Researcher: The target is an archaeal YkgJ family cysteine cluster protein: MKCSRCGLCCHNTEMLLSSGDIARLEALGYNREDFMVTTVEGFHQLRNINGKCFFYNGGCSVYSSRPEGCSYYPIVLNFDRKSCLVDKECPNHHTVTKREIREKCKKLKALYREILKEVLNGHFQKYQKSVV

The starting binder is a nanobody: EVQLVESGGGLVQPGGSLTLSCAASGFLSELRRWAWYRQAPGKKRELVAGITFLRITKYMDSVKGRFTISRDNAKNSVYLQMNSLRAEDTAVYYCATRDLPIGGPRGEDGPDLWGQGTLVTVSS

Here is the predicted structure of the unmutated complex.
Amino acid sequence: MKCSRCGLCCHNTEMLLSSGDIARLEALGYNREDFMVTTVEGFHQLRNINGKCFFYNGGCSVYSSRPEGCSYYPIVLNFDRKSCLVDKECPNHHTVTKREIREKCKKLKALYREILKEVLNGHFQKYQKSVV
Amino acid sequence: EVQLVESGGGLVQPGGSLTLSCAASGFLSELRRWAWYRQAPGKKRELVAGITFLRITKYMDSVKGRFTISRDNAKNSVYLQMNSLRAEDTAVYYCATRDLPIGGPRGEDGPDLWGQGTLVTVSS
């Protein structure tokens, strides 16, 4: 895939963050409260400011360290979470190869499973605290 | 093509109770969030109660302690138990649902499926 760094993917993002993504961004000197929001279930997502990702400044200001899911764009999970599609809103979506789709889709599905496990483990710990 | 069908609305006296039900006509993921919204004439639609797949609930302040949201994943159904009803609870009640975030750019907020609504009238 050939990224022109147009920044369109940074608009109204719901990009999910793993604990590894958060740690990497914090290591760059950012405070998590500034760059992310957390859903009631415990999913961490990039924060939008005025409809654009916190890291947007004419493009992604942390491109080399961007969240793992951002590195797979324009390949995104399908609604069933078992397959992927190519987001045609990316101006360069036509440069994505079948090999890239296959390889990145496996990683994207694994990333989503990792994030879901983190959410479920956090929820389980809260229930244990409540019972004890 | 999945349809949400609300039932249980009607006329009730102040202080009375109603149970609203919402059933999906087809398969929906158990991971979905469910909610009840209401809209009184001339007012904006407002969130009344929500429930996640982890059964975490949220209520608007004016209904806390009086309304209870619940879900039955086996039946793809969600319920709203409404007790101690007041005249200001008069509205069309809508069932709505949304899948979990799938992680991607340009997400849209709010429900992706809506029911047609059921009227609740609280009047003497």

How does it sit on the target?

Modeller: All structures and outcomes here are predicted, not measured. Numbering is sequential along each chain, not an antibody scheme.

The binder's CDR3 runs along the target's H11 to M15 loop, making backbone hydrogen bonds through G104, R106 and G107. Binder R98, D99 and R106 form salt bridges with target E14, R81 and D87, respectively. CDR2 gathers around target V40 and E41 and reaches the helix bearing L120 and H123, while R33 in CDR1 pairs with target E41.

Researcher: With that as the current lead, what does the binder change T52S do?

Modeller: T52 rests against target E41. With serine, the ranking is about level, so the lead stays. Serine keeps that contact, although binder L100 loses its own with E41. The threonine methyl group seems to add little.

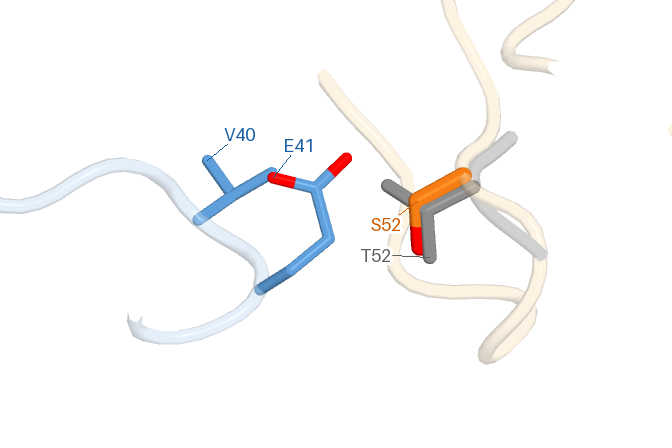
T52S near target V40 and E41, with the old side chain gray, the new one orange and target residues blue. The close-ups each come from a single predicted structure, whose polar contacts are dashed; the text counts only contacts that most of the models share.

Researcher: What about L54S+D99M+G107N?

Modeller: L54 touches target E41 and H123, D99 pairs with target R81, and G107 bonds to the backbone of target N12. This trial ranks lower, with no reliable placement of the binder. Removing a salt bridge and a hydrophobic side chain could both cost something, but the changes cannot be separated.

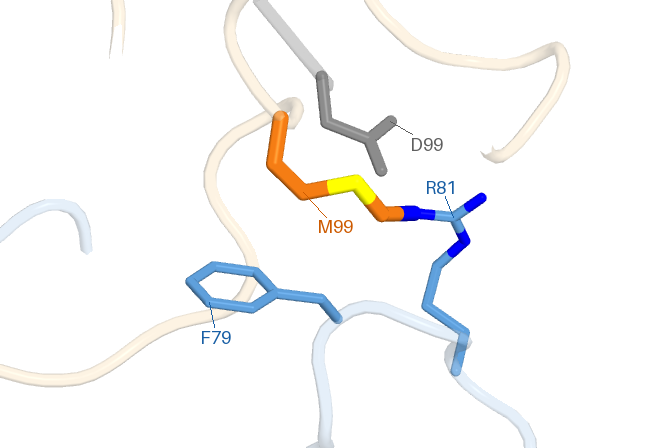
D99M beside target F79 and R81.

Researcher: And L28I, in CDR1?

Modeller: L28 has no lasting contact with the target. The ranking hardly moves, and the change is not kept. Isoleucine makes no steady contact either, which probably explains the indifference.

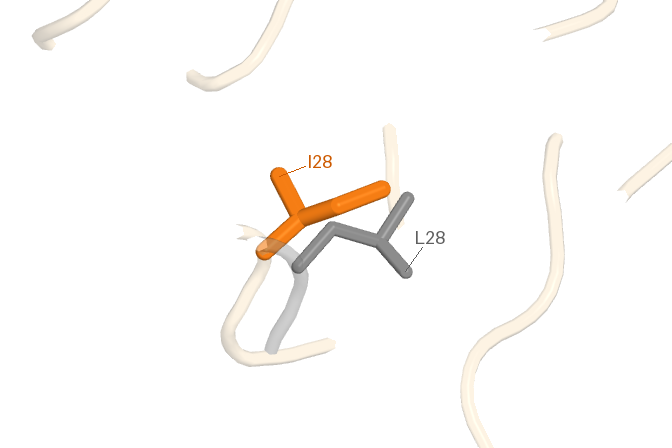
L28I, with no target residue close enough to draw.

Researcher: How does D99R+I102Y+G107A fare?

Modeller: D99 pairs with target R81, I102 lies against target F79 and R81, and G107 bonds to target N12. The result is roughly a tie, leaving the lead in place. Arginine finds no steady partner, tyrosine only grazes target E14, L16, L77 and F79, and alanine keeps the backbone bond. Binder P101 gains contact with target Q45. The D99 salt bridge therefore looks dispensable, at least in this combination.

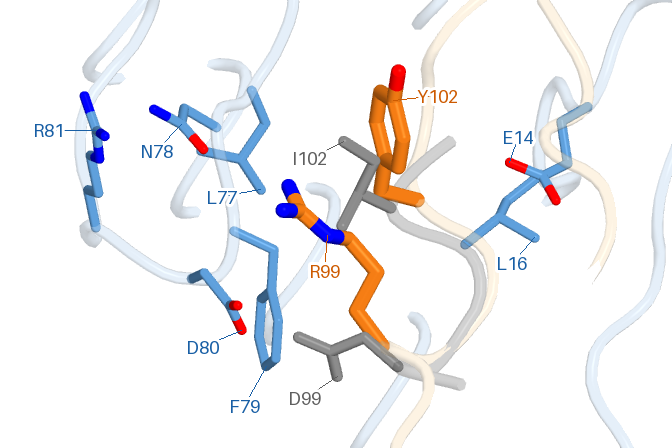
I102Y and D99R among target E14, L16 and L77 to R81.

Researcher: What happens with T52K?

Modeller: The threonine touches target E41. With lysine, the modelled interface deteriorates and no dependable pose emerges. A positive charge beside glutamate sounds attractive, but since serine is tolerated, the likely problem is fitting a long side chain here.

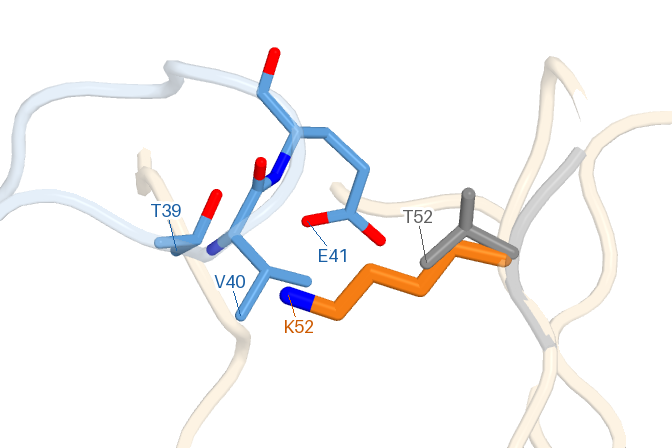
T52K laid onto the earlier design's pose, near target T39, V40 and E41.

Researcher: And G103V+P105L?

Modeller: G103 brushes target E14, M15 and L16, while P105 sits against target C9 and Y73. The pair ranks lower and cannot be placed with confidence. Glycine permits unusual backbone angles and proline restricts them, so replacing both may disturb the shape of CDR3.

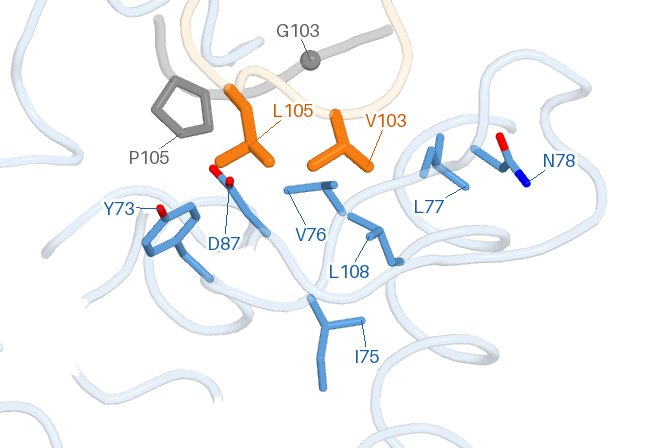
P105L and G103V laid onto the earlier design's pose, near target Y73, V76, L77 and D87.

Researcher: What does T52H+P105N give?

Modeller: T52 contacts target E41, and P105 contacts target C9 and Y73. The modelled interface deteriorates, leaving the pose uncertain. Histidine may crowd a small site, or polar asparagine may be a poor substitute for proline against an aromatic ring.

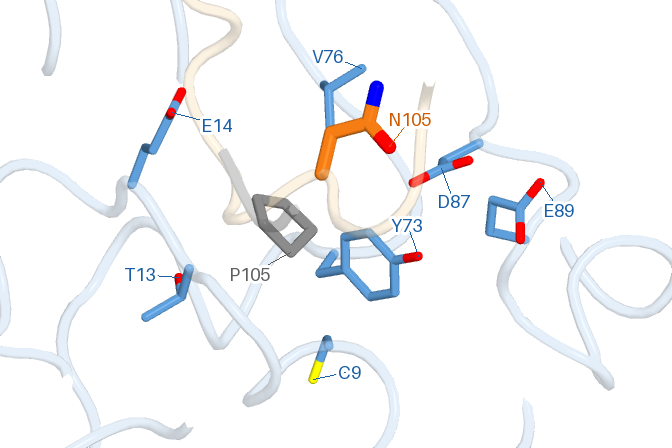
P105N with surrounding target residues, including C9, Y73 and V76.

Researcher: How about I56T+G104L?

Modeller: I56 leans on target V40, and G104 bonds to the backbones of target E14 and M15. This design ranks lower, without a trustworthy pose. Leucine could obstruct the close approach of the backbones, and threonine offers valine less hydrophobic surface, but neither change is tested alone.

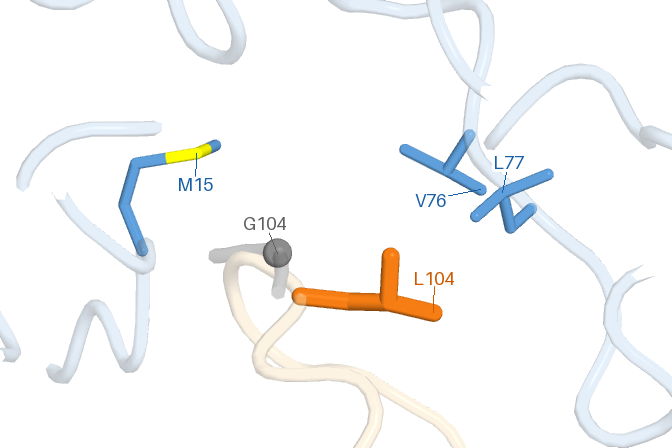
G104L beside target M15, V76 and L77.

Researcher: And R33Y+I56L?

Modeller: R33 forms a salt bridge with target E41, and I56 touches target V40. The modelled interface improves, making this the current lead. Y33 now lies against V40, and L56 reaches target H123. Binder R98 switches its salt bridge from target E14 to E41, while binder L54 and L100 lose contact with E41. Binder T52 and P101 gain target V40 and T39, respectively. Plausibly, tyrosine covers the hydrophobic valine while R98 takes over the charge pairing, though the credit belongs to both changes together.

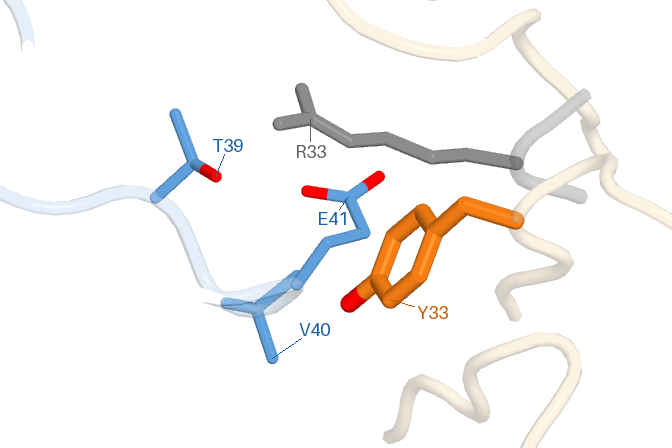
R33Y beside target T39, V40 and E41.

Researcher: From that lead, what does I102F+G107A do?

Modeller: I102 nestles among target L77, F79 and R81, and G107 now only skims target N12 and E14. The trial ranks far lower and gives no reliable pose. A rigid phenyl ring may fit poorly where branched isoleucine sits, though alanine could contribute.

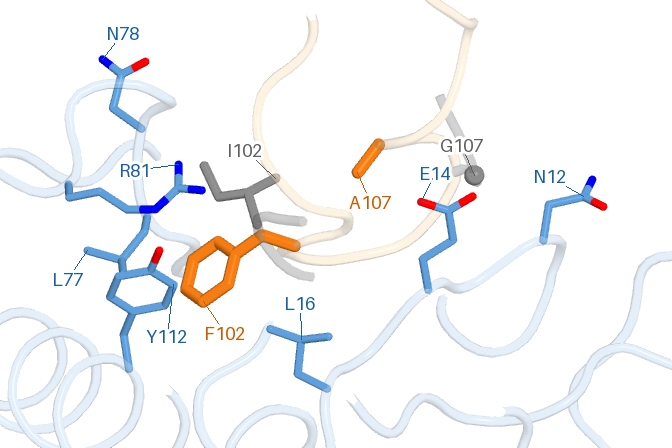
I102F and G107A with target residues including N12, E14, L77 and R81.

Researcher: And I102F alone?

Modeller: It replaces the same isoleucine against target L77, F79 and R81. The design ranks lower, again with its placement unresolved. Phenylalanine is thus unfavorable by itself, although the drop is smaller than with G107A alongside. Size alone may not explain it, because tyrosine is tolerated in the earlier combination.

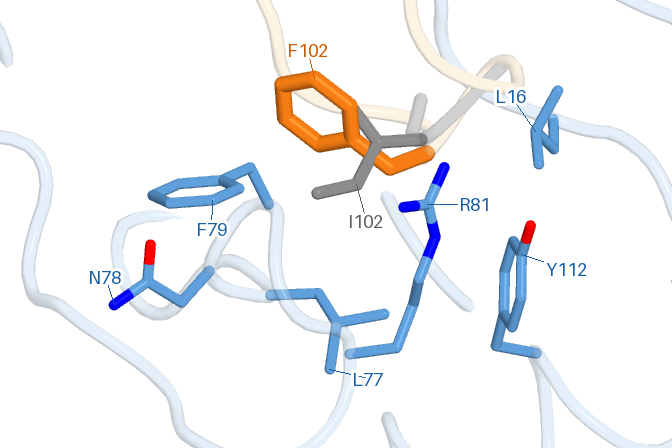
I102F near target L16, L77, F79, R81 and Y112.

Researcher: What about Y33R+L56I+I102F?

Modeller: Y33 touches target V40, L56 touches target H123, and I102 holds its place by target L77, F79 and R81. The modelled interface deteriorates, with no clear pose. This amounts to the starting design plus I102F, so it probably suffers both from undoing the earlier gain and from the phenylalanine.

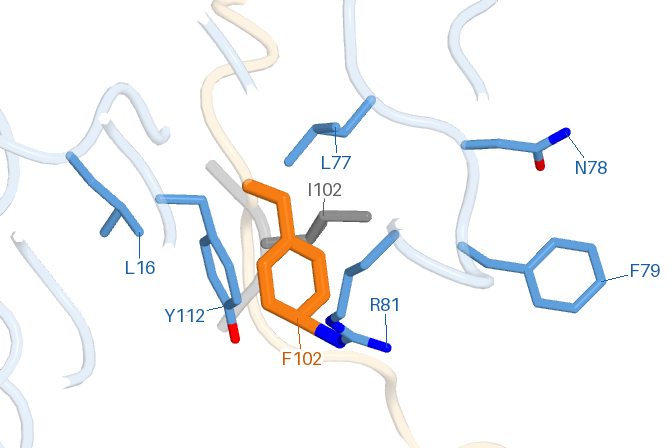
I102F with target L77 to F79, R81 and Y112.

Researcher: How does R55G+L56I+G107A compare?

Modeller: R55 has no steady target partner, L56 contacts target H123, and G107 lightly meets target N12 and E14. This ranks higher, and all three changes pass into the current lead. G55 makes no steady contact, I56 grazes target V40 and H123, and A107 grazes target E14. Binder P105 gains target C9 and loses V76. These contacts do not explain the gain; altered loop shape is one possibility.

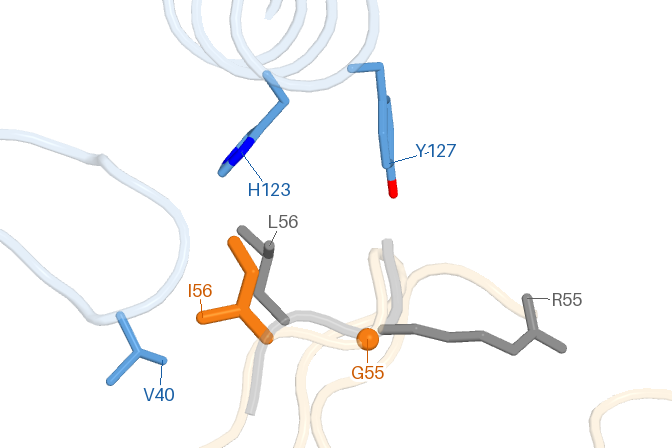
L56I and R55G near target V40, H123 and Y127.

Researcher: What does L28I+Y33R+I102F do to that lead?

Modeller: L28 has no regular contact, Y33 covers target V40, and I102 meets target L77, F79 and R81. The variant ranks lower, and its pose shifts. I28 remains unengaged, R33 pairs with target E41, and F102 lies against target L16 and Y112. Binder F53 gains target F43 and L116, and binder L54 regains E41. However, binder R98 loses its bridge to E41, and binder T52 and P101 lose target V40 and F43, respectively. The ring may be displacing CDR3 while the two arginines compete for one glutamate.

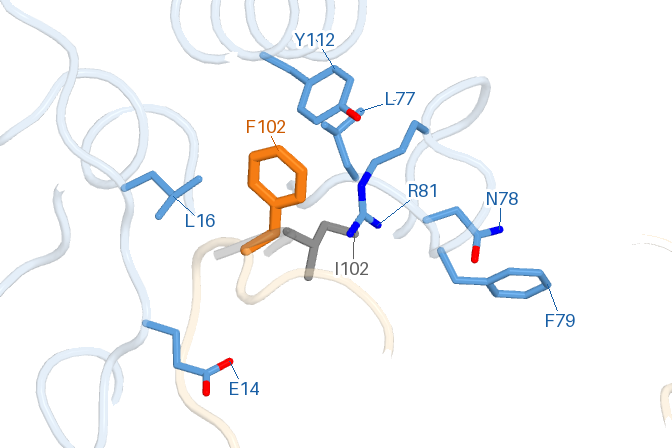
I102F among target residues including L16, L77, F79, R81 and Y112.

Researcher: And just Y33R+I102F?

Modeller: Again Y33 starts on target V40, and I102 on target L77, F79 and R81. Here the modelled interface deteriorates sharply, and no pose is convincing. The same explanations may apply, but the contacts do not show why omitting L28I deepens the drop.

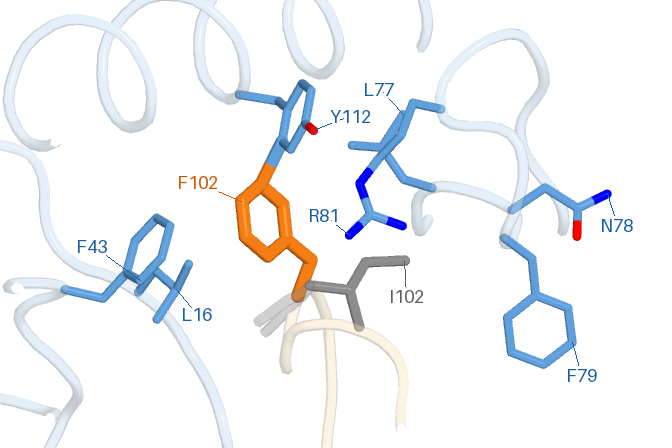
I102F near target L16, F43, L77, F79, R81 and Y112.

Researcher: What happens with L54R?

Modeller: L54 rests against target H123. Arginine ranks higher and joins the current lead. It donates a hydrogen bond to the backbone of target V119. In CDR1, E30 gains a salt bridge with target K126, and L31 meets target H123 and Y127, while binder T52 loses target E41. This single change earns the credit, probably because its long, polar side chain reaches a backbone carbonyl and helps settle CDR1 along the helix.

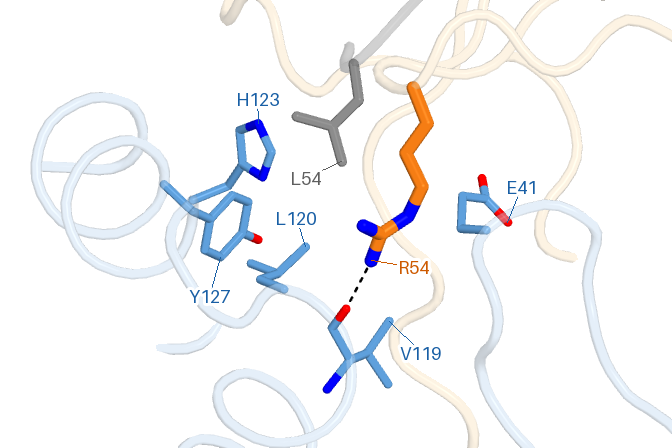
L54R beside target E41, V119, L120, H123 and Y127.

Researcher: And I102F on this background?

Modeller: I102 still sits among target L77, F79 and R81. The design ranks far lower, with no dependable placement, so isoleucine stays. The added helix contacts apparently cannot compensate for phenylalanine here.

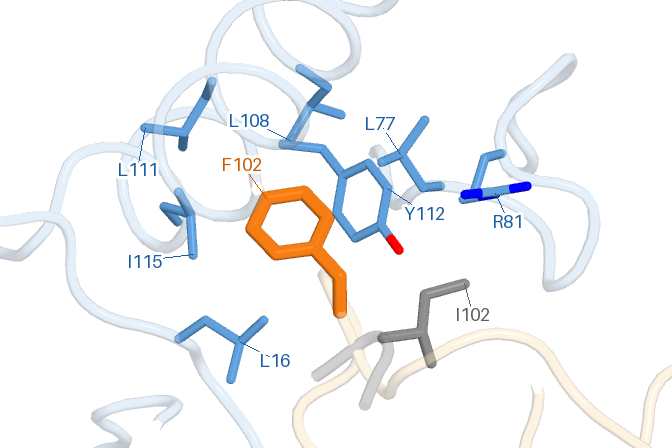
I102F with target residues including L16, L77, R81 and Y112.

Researcher: Which design is best overall?

Modeller: The one carrying R33Y+L54R+R55G+G107A, with position 56 back to isoleucine. It ranks far higher than the start, and its predicted interface is moderately confident.

Its sequence is: EVQLVESGGGLVQPGGSLTLSCAASGFLSELRYWAWYRQAPGKKRELVAGITFRGITKYMDSVKGRFTISRDNAKNSVYLQMNSLRAEDTAVYYCATRDLPIGGPRAEDGPDLWGQGTLVTVSS

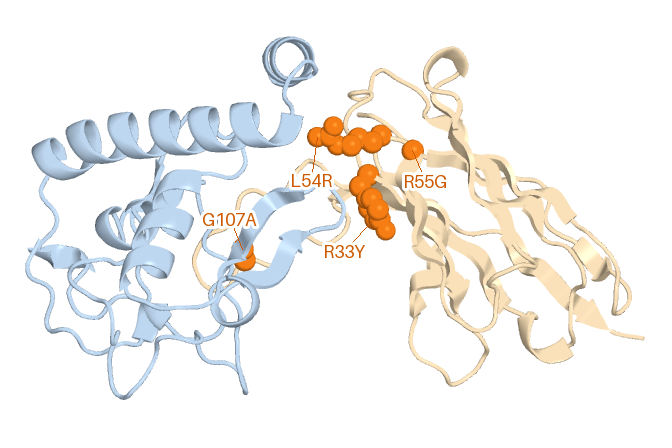
The whole final complex, with the target pale blue, the binder pale orange and side chains that differ from the start as orange spheres.

Researcher: What does this target want from a binder?

Modeller: The predictions favor a CDR3 that bonds backbone to backbone with target E14 and N12 through G104 and R106, with R106 also pairing with target D87. Nonpolar binder side chains surround these bonds: L100 and P101 against target F43, I102 against target L77, F79 and R81, and P105 against target Y73 and V76.

Around target V40 and E41, they favor binder Y33 and a small residue at 52, with R98 supplying the positive charge. Along the target helix, they favor arginine at binder position 54, accompanied by hydrophobic F53 and L31 and acidic E30. Binder G55 and A107 belong to the best design, but their separate value is unknown.

The clearest things to avoid in the binder are phenylalanine at 102 and lysine at 52. Histidine at 52 and replacements of G103, G104 or P105 also look unfavorable, though that evidence comes only from combined changes.